Researcher: The target is a DUF424 family protein from a Candidatus Bathyarchaeota archaeon.

Target sequence: MSEELVYVKVFRYGKDVLVAVCDADLLGKTLKDGDLEVYIDEKFFKGSLVTIEKALSILETATVANLFGDKIVNEAKKRGLIHANAIIRISGVSHAQFIEL

Starting binder: QRSLAEALKSGIPAVRIVVKNLTMEELLKIQKKAAREAKKKYPDKDLIVLIIPGYDENGRLYAKIPAPVDLAEALQ

Modeller: All structures and binding outcomes here are computed predictions, not measurements.

Researcher: In the binder, do Ser3 to Lys, Leu4 to Ile, Ala38 to Val and Tyr55 to Phe push affinity up or down?

Modeller: Far down, by prediction, with no reliable pose. Of these, only strand residue Tyr55 has substantial contact, against target Lys43 and Phe44. Phe keeps the ring, so the cause is unclear.

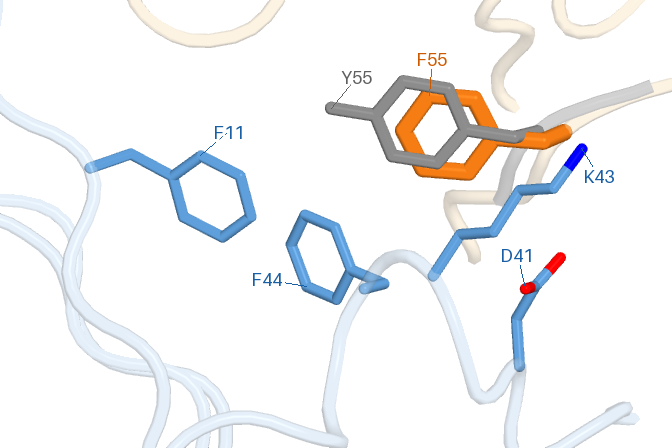
Binder Tyr55 to Phe near target Lys43 and Phe44, with the old side chain gray, the new orange and target residues blue. Dashes in these pictures mark polar contacts in a single prediction; the discussion ignores those that don't recur across predictions.

Researcher: Does Gln1 to Asn with Met24 to Tyr improve binding?

Modeller: No, a large predicted regression, leaving the pose uncertain. Met24, in the first helix, rests on target Phe11, where a rigid ring may fit less easily than a flexible chain.

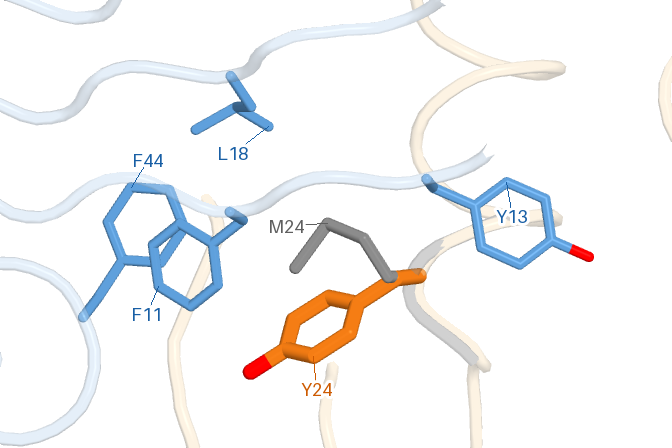
Met24 to Tyr, with target Phe11, Tyr13, Leu18 and Phe44.

Researcher: Can I order Leu28 to Gln, Arg36 to Tyr, Ile48 to Met and Ile51 to Lys without losing binding?

Modeller: No, predicted binding drops sharply, and no convincing complex forms. Helix residue Leu28 nestles among target Tyr13, Asp16, Leu18 and Val64. An amide may suit that largely greasy patch poorly, though the other substitutions could contribute.

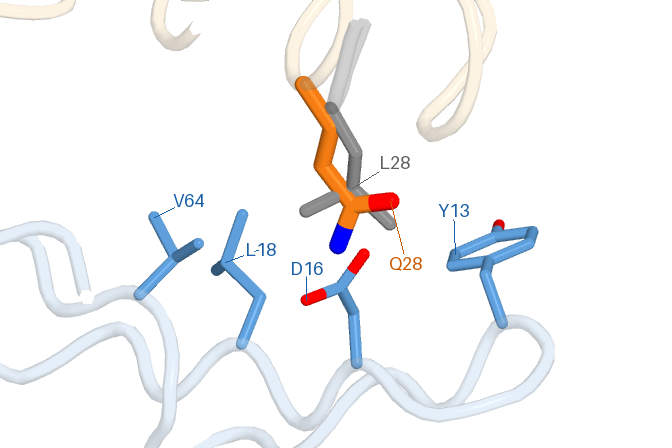
Leu28 to Gln, with target Tyr13, Asp16, Leu18 and Val64.

Researcher: Will Leu4 to Asn, Leu27 to Phe, Leu28 to Asn and Leu61 to Ile engage the target more strongly?

Modeller: No, much less strongly in the model, which cannot place the binder with confidence. Position 28 again turns polar, while Leu27 and Leu61, both against target Phe44, change shape.

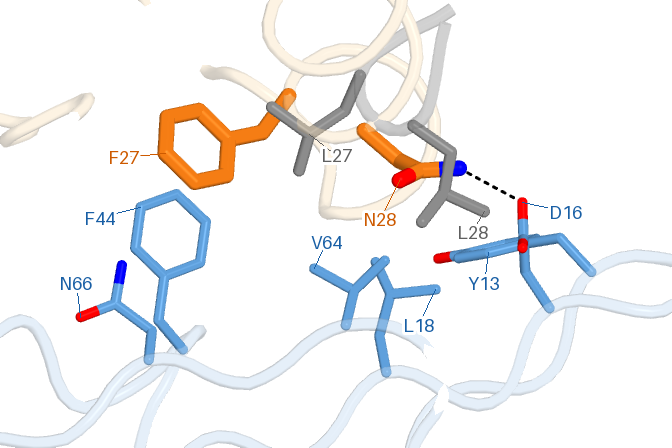
Leu28 to Asn and Leu27 to Phe, with target Tyr13, Leu18, Phe44 and Val64.

Researcher: Which way does affinity go with Ala35 to Phe, Arg36 to Lys, Leu50 to Ala and Pro53 to Ile?

Modeller: Steeply down, as predicted, without a dependable pose. Strand residue Leu50 covers target Leu36, Ile90 and His95, which Ala probably cannot reach. Phe35 might also crowd target Leu101.

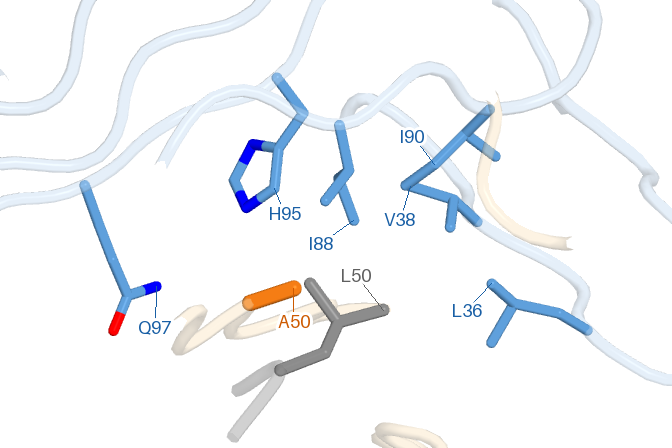
Leu50 to Ala, with target Leu36, Ile90 and His95.

Researcher: Is Leu4 to Val with Asp70 to Glu an improvement?

Modeller: Yes, a predicted improvement, and it becomes the running best. Loop residue 4 loses its faint touch on target Leu36, and position 70, in the second helix, stays off the interface. Binder Lys9 now meets target Asp33, but the contacts hardly explain the gain.

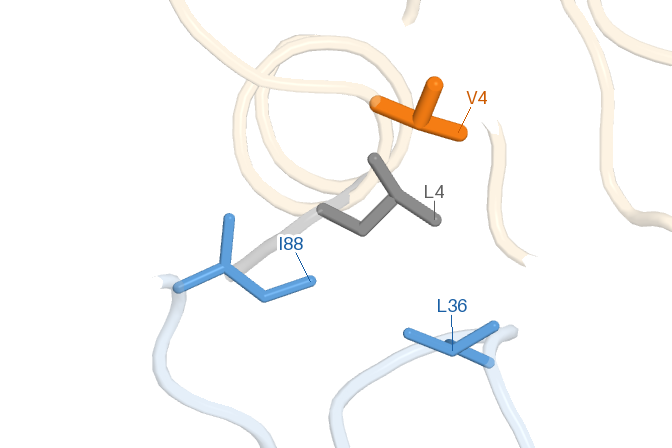
Leu4 to Val, with target Leu36 and Ile88.

Researcher: Can I safely add Ala7 to Gln and Asp46 to Glu?

Modeller: No, expect a large drop. In the binder's loops, Gln7 gains a hydrogen bond to the target's Arg89 backbone, but the longer Glu46 loses Asp's bond to target Asn85. Binder Val49's backbone bond to target Gln97 and Lys9's salt bridge to target Asp33 also go.

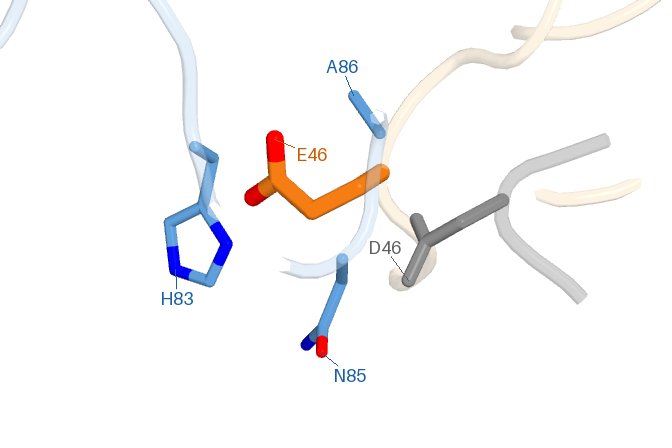
Asp46 to Glu, with target His83, Asn85 and Ala86.

Researcher: Will Ala7 to Gln, Gln31 to Ala and Pro66 to Ile strengthen binding?

Modeller: Yes, predicted binding is stronger, and all three are carried forward. Gln7 again bonds to target Arg89, which casts suspicion on Glu46 in the previous variant. Helix residue Gln31 only grazes a hydrophobic patch, whereas Ala settles against target Ile99. Strand position 66 keeps contact with target Leu36.

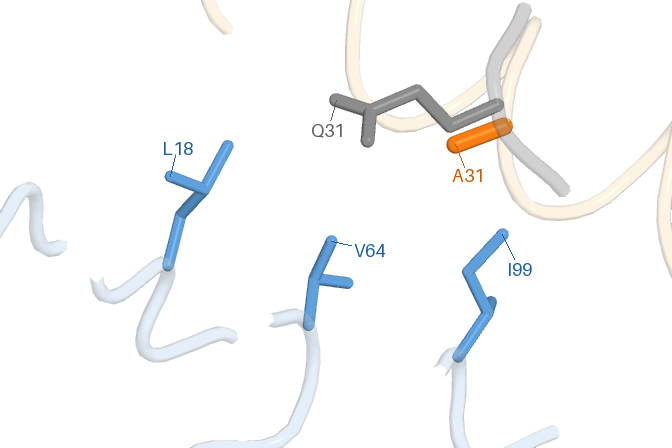
Gln31 to Ala, with target Leu18, Val64 and Ile99.

Researcher: Do Arg16 to Lys, Met24 to Gln, Leu61 to Lys and Lys64 to Pro raise or lower affinity?

Modeller: They lower predicted affinity greatly, and no trustworthy pose remains. Polar side chains replace the greasy partners of target Phe11 and Phe44. Proline may also disrupt the strand where Lys64 bonds to the target's Glu37 backbone.

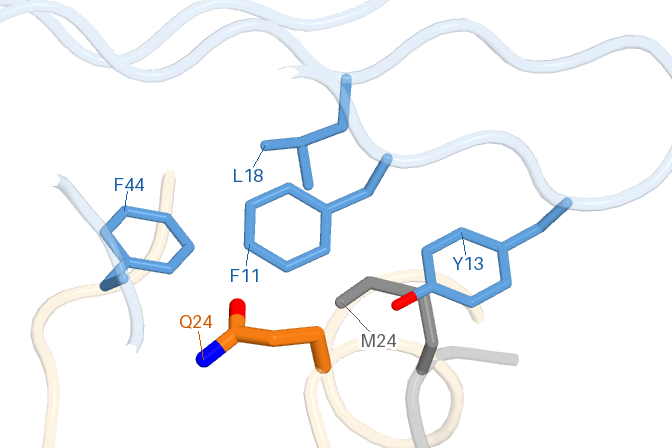
Met24 to Gln, with target Phe11, Tyr13, Leu18 and Phe44.

Researcher: Do Gln1 to Met, Asp46 to Glu, Leu47 to Val and Leu50 to Ser improve on the running best?

Modeller: No, the prediction is a regression. Met1 reaches target Arg89 and Glu46 keeps the Asn85 bond this time. However, Val47 leaves target Ala86 and Ile88, and small, polar Ser50 only skims Ile88 and His95. Lost hydrophobic packing plausibly matters.

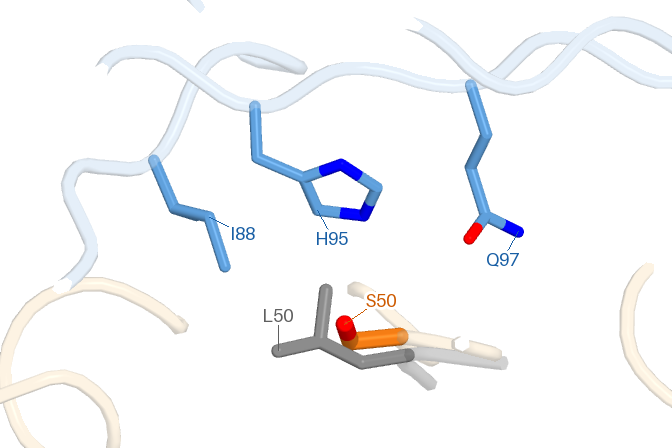
Leu50 to Ser, with target Ile88, His95 and Gln97.

Researcher: Can I order Leu28 to Ala, Val49 to Pro and Ile51 to Val without worry?

Modeller: No, predicted binding falls. Positions 49 and 51 retain their backbone bonds to target Gln97, and 51 also to Asn66. Ala28 loses target Tyr13 and merely brushes Leu's other partners, suggesting that this position needs bulk as well as hydrophobicity.

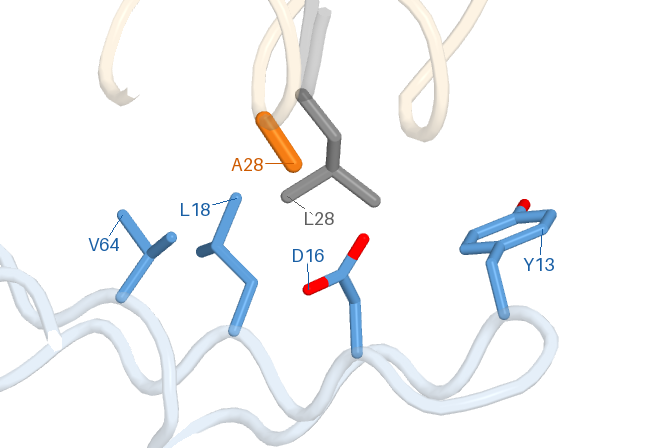
Leu28 to Ala, with target Tyr13, Asp16, Leu18 and Val64.

Researcher: Will Ala31 to Met, Asp46 to Glu, Leu50 to Asn and Tyr55 to Phe tighten the hold?

Modeller: No, it is predicted to loosen. Met31 trades target Ile99 for Val64, and Glu46 loses the Asn85 bond. Asn50 bonds to target His95 but puts a polar group against Ile88. Phe55 preserves Tyr's contacts, making it the least obvious suspect.

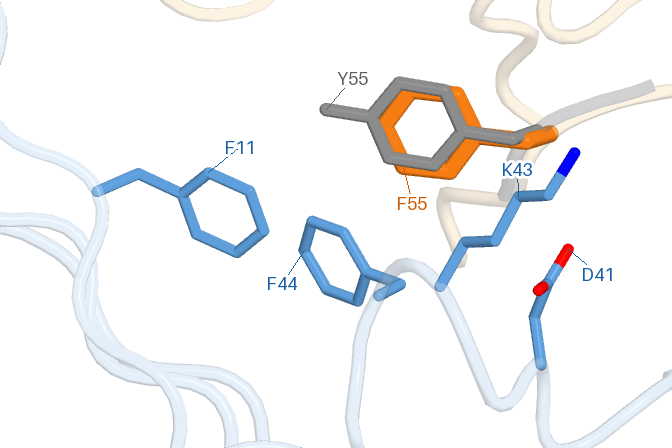
Tyr55 to Phe, with target Asp41, Lys43 and Phe44.

Researcher: Where does affinity move with Ala5 to Arg, Leu47 to Val, Val49 to Tyr and Tyr62 to Arg?

Modeller: Up, the model predicts, so this becomes the running best. Unlike Ala, loop residue Arg5 reaches the target, pairing its positive charge with Asp35 and lying against Leu36. That may help, though no variant isolates it. Val47 holds target Ala86 and Ile88 here, Tyr49 keeps the backbone bond to Gln97, and position 62 remains peripheral.

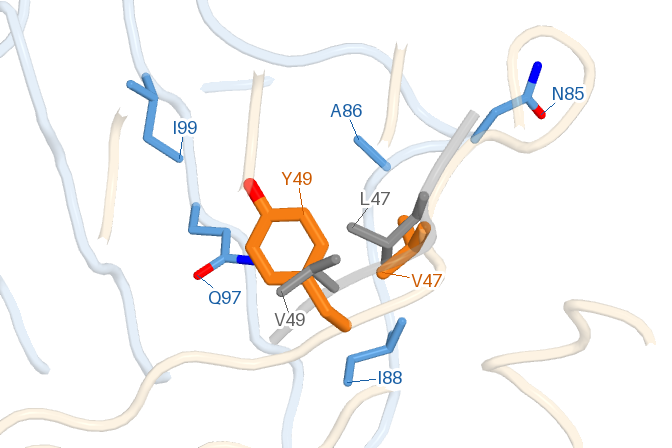
Leu47 to Val and Val49 to Tyr, with target Ala86, Ile88 and Gln97.

Researcher: Is Arg5 to Tyr, Glu25 to Ile and Leu61 to Phe a better variant?

Modeller: No, predicted binding is worse. Uncharged Tyr5 cannot form the salt bridge to target Asp35. Helix residue Ile25 still touches target Tyr13 but cannot hydrogen-bond to it as Glu does. Phe61 stays on target Phe44, so the polar losses look likelier causes.

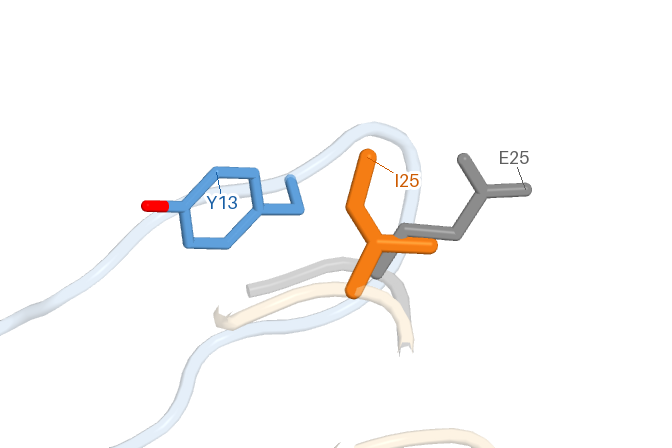
Glu25 to Ile, with target Tyr13.

Researcher: Can I order Leu50 to Asn with Tyr55 to Phe and keep binding?

Modeller: No, the predicted loss is large. Asn50 exchanges packing on target Ile88 for a bond to His95, and binder Leu27 and Leu61 leave target Phe44. Phe55 retains its contacts, so I suspect Asn50.

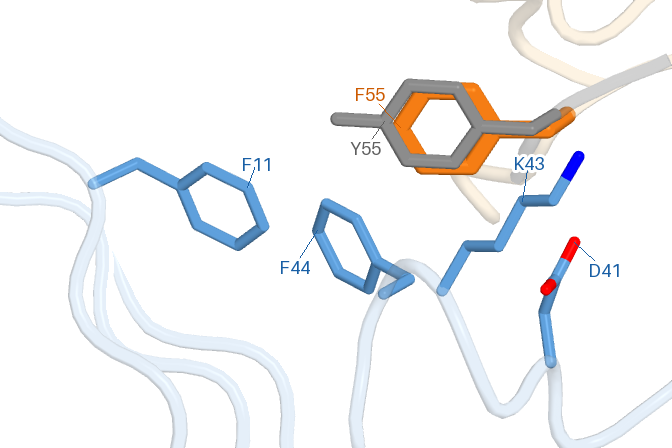
Tyr55 to Phe, with target Asp41, Lys43 and Phe44.

Researcher: Will Pro53 to Ala with Lys64 to Arg bind more strongly?

Modeller: No, far less strongly, by prediction. Strand residue Pro53 lays its ring on target Phe44, a contact Ala loses, while Arg64 only grazes the target. The binder shifts and Glu25's bond to target Tyr13 breaks, so proline may help set the pose.

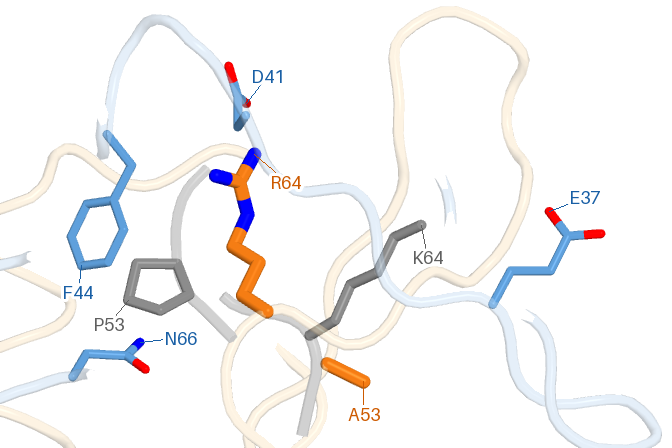
Lys64 to Arg and Pro53 to Ala, with target Glu37, Asp41, Phe44 and Asn66.

Researcher: Do Arg16 to Lys, Ala35 to Gly, Tyr49 to His and Tyr55 to Trp push affinity up or down?

Modeller: Down, in the prediction. Lys16 keeps the bond to the target's Asp35 backbone, and His49 adds one to Gln97. But Gly35 gives up most packing on target Ile99 and Leu101 and may weaken its helix, while bulkier Trp55 loses the backbone bond to target Asp41.

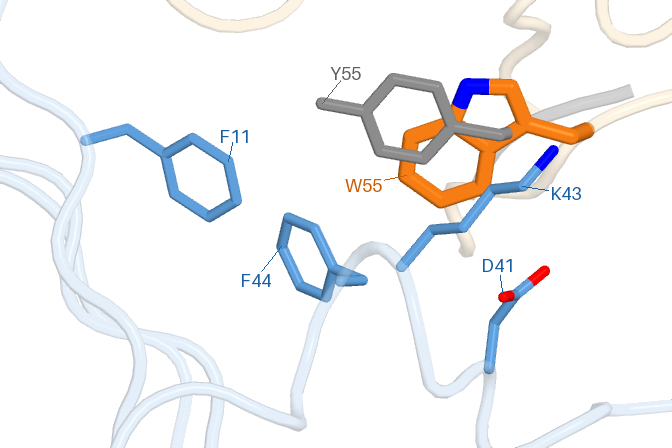
Tyr55 to Trp, with target Asp41, Lys43 and Phe44.

Researcher: Does Arg16 to Thr with Tyr55 to Phe improve binding?

Modeller: No, predicted binding is about the same, and the running best stands. Shorter Thr16, in the first strand, loses the bond to target Asp35, and Phe55 keeps Tyr's contacts. Both seem tolerated, which further implicates Asn50 in its earlier pairing with Phe55.

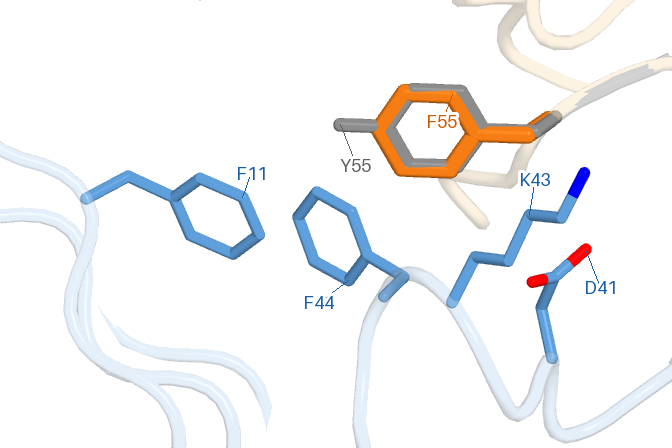
Tyr55 to Phe, with target Asp41, Lys43 and Phe44.

Researcher: Which design is best overall?

Modeller: The one carrying Val4, Arg5, Gln7, Ala31, Val47, Tyr49, Arg62, Ile66 and Glu70. It is predicted to bind far better than the start, with a confidently modelled interface.

Final binder: QRSVREQLKSGIPAVRIVVKNLTMEELLKIAKKAAREAKKKYPDKDVIYLIIPGYDENGRLRAKIIAPVELAEALQ

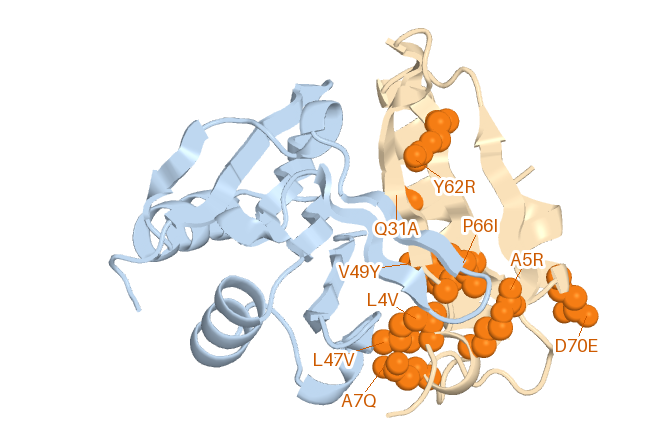
The final complex, with the target pale blue, the binder pale orange and side chains that differ from the start as orange spheres.

Researcher: What does this target want from a binder?

Modeller: The predictions favor hydrophobic packing around a backbone-bonded strand, though grouped substitutions make individual roles inferences. Keep a sizeable greasy side chain at binder position 28 for target Tyr13, Leu18 and Val64, another at 50 for Ile88, and Met24 for Phe11. Surround target Phe44 with binder Leu27, Pro53, Leu61 and Tyr or Phe at 55. Alanine appears to suit 31 and 35, near target Ile99.

Preserve the backbone bonds from binder 49, 51 and 55 to target Gln97, Asn66 and Asp41. The favored polar pairs are binder Arg5 with target Asp35, Gln7 with the Arg89 backbone, and Glu25 with Tyr13. Avoid small or polar residues at 28 and 50, and be wary of replacing Pro53 or lengthening Asp46.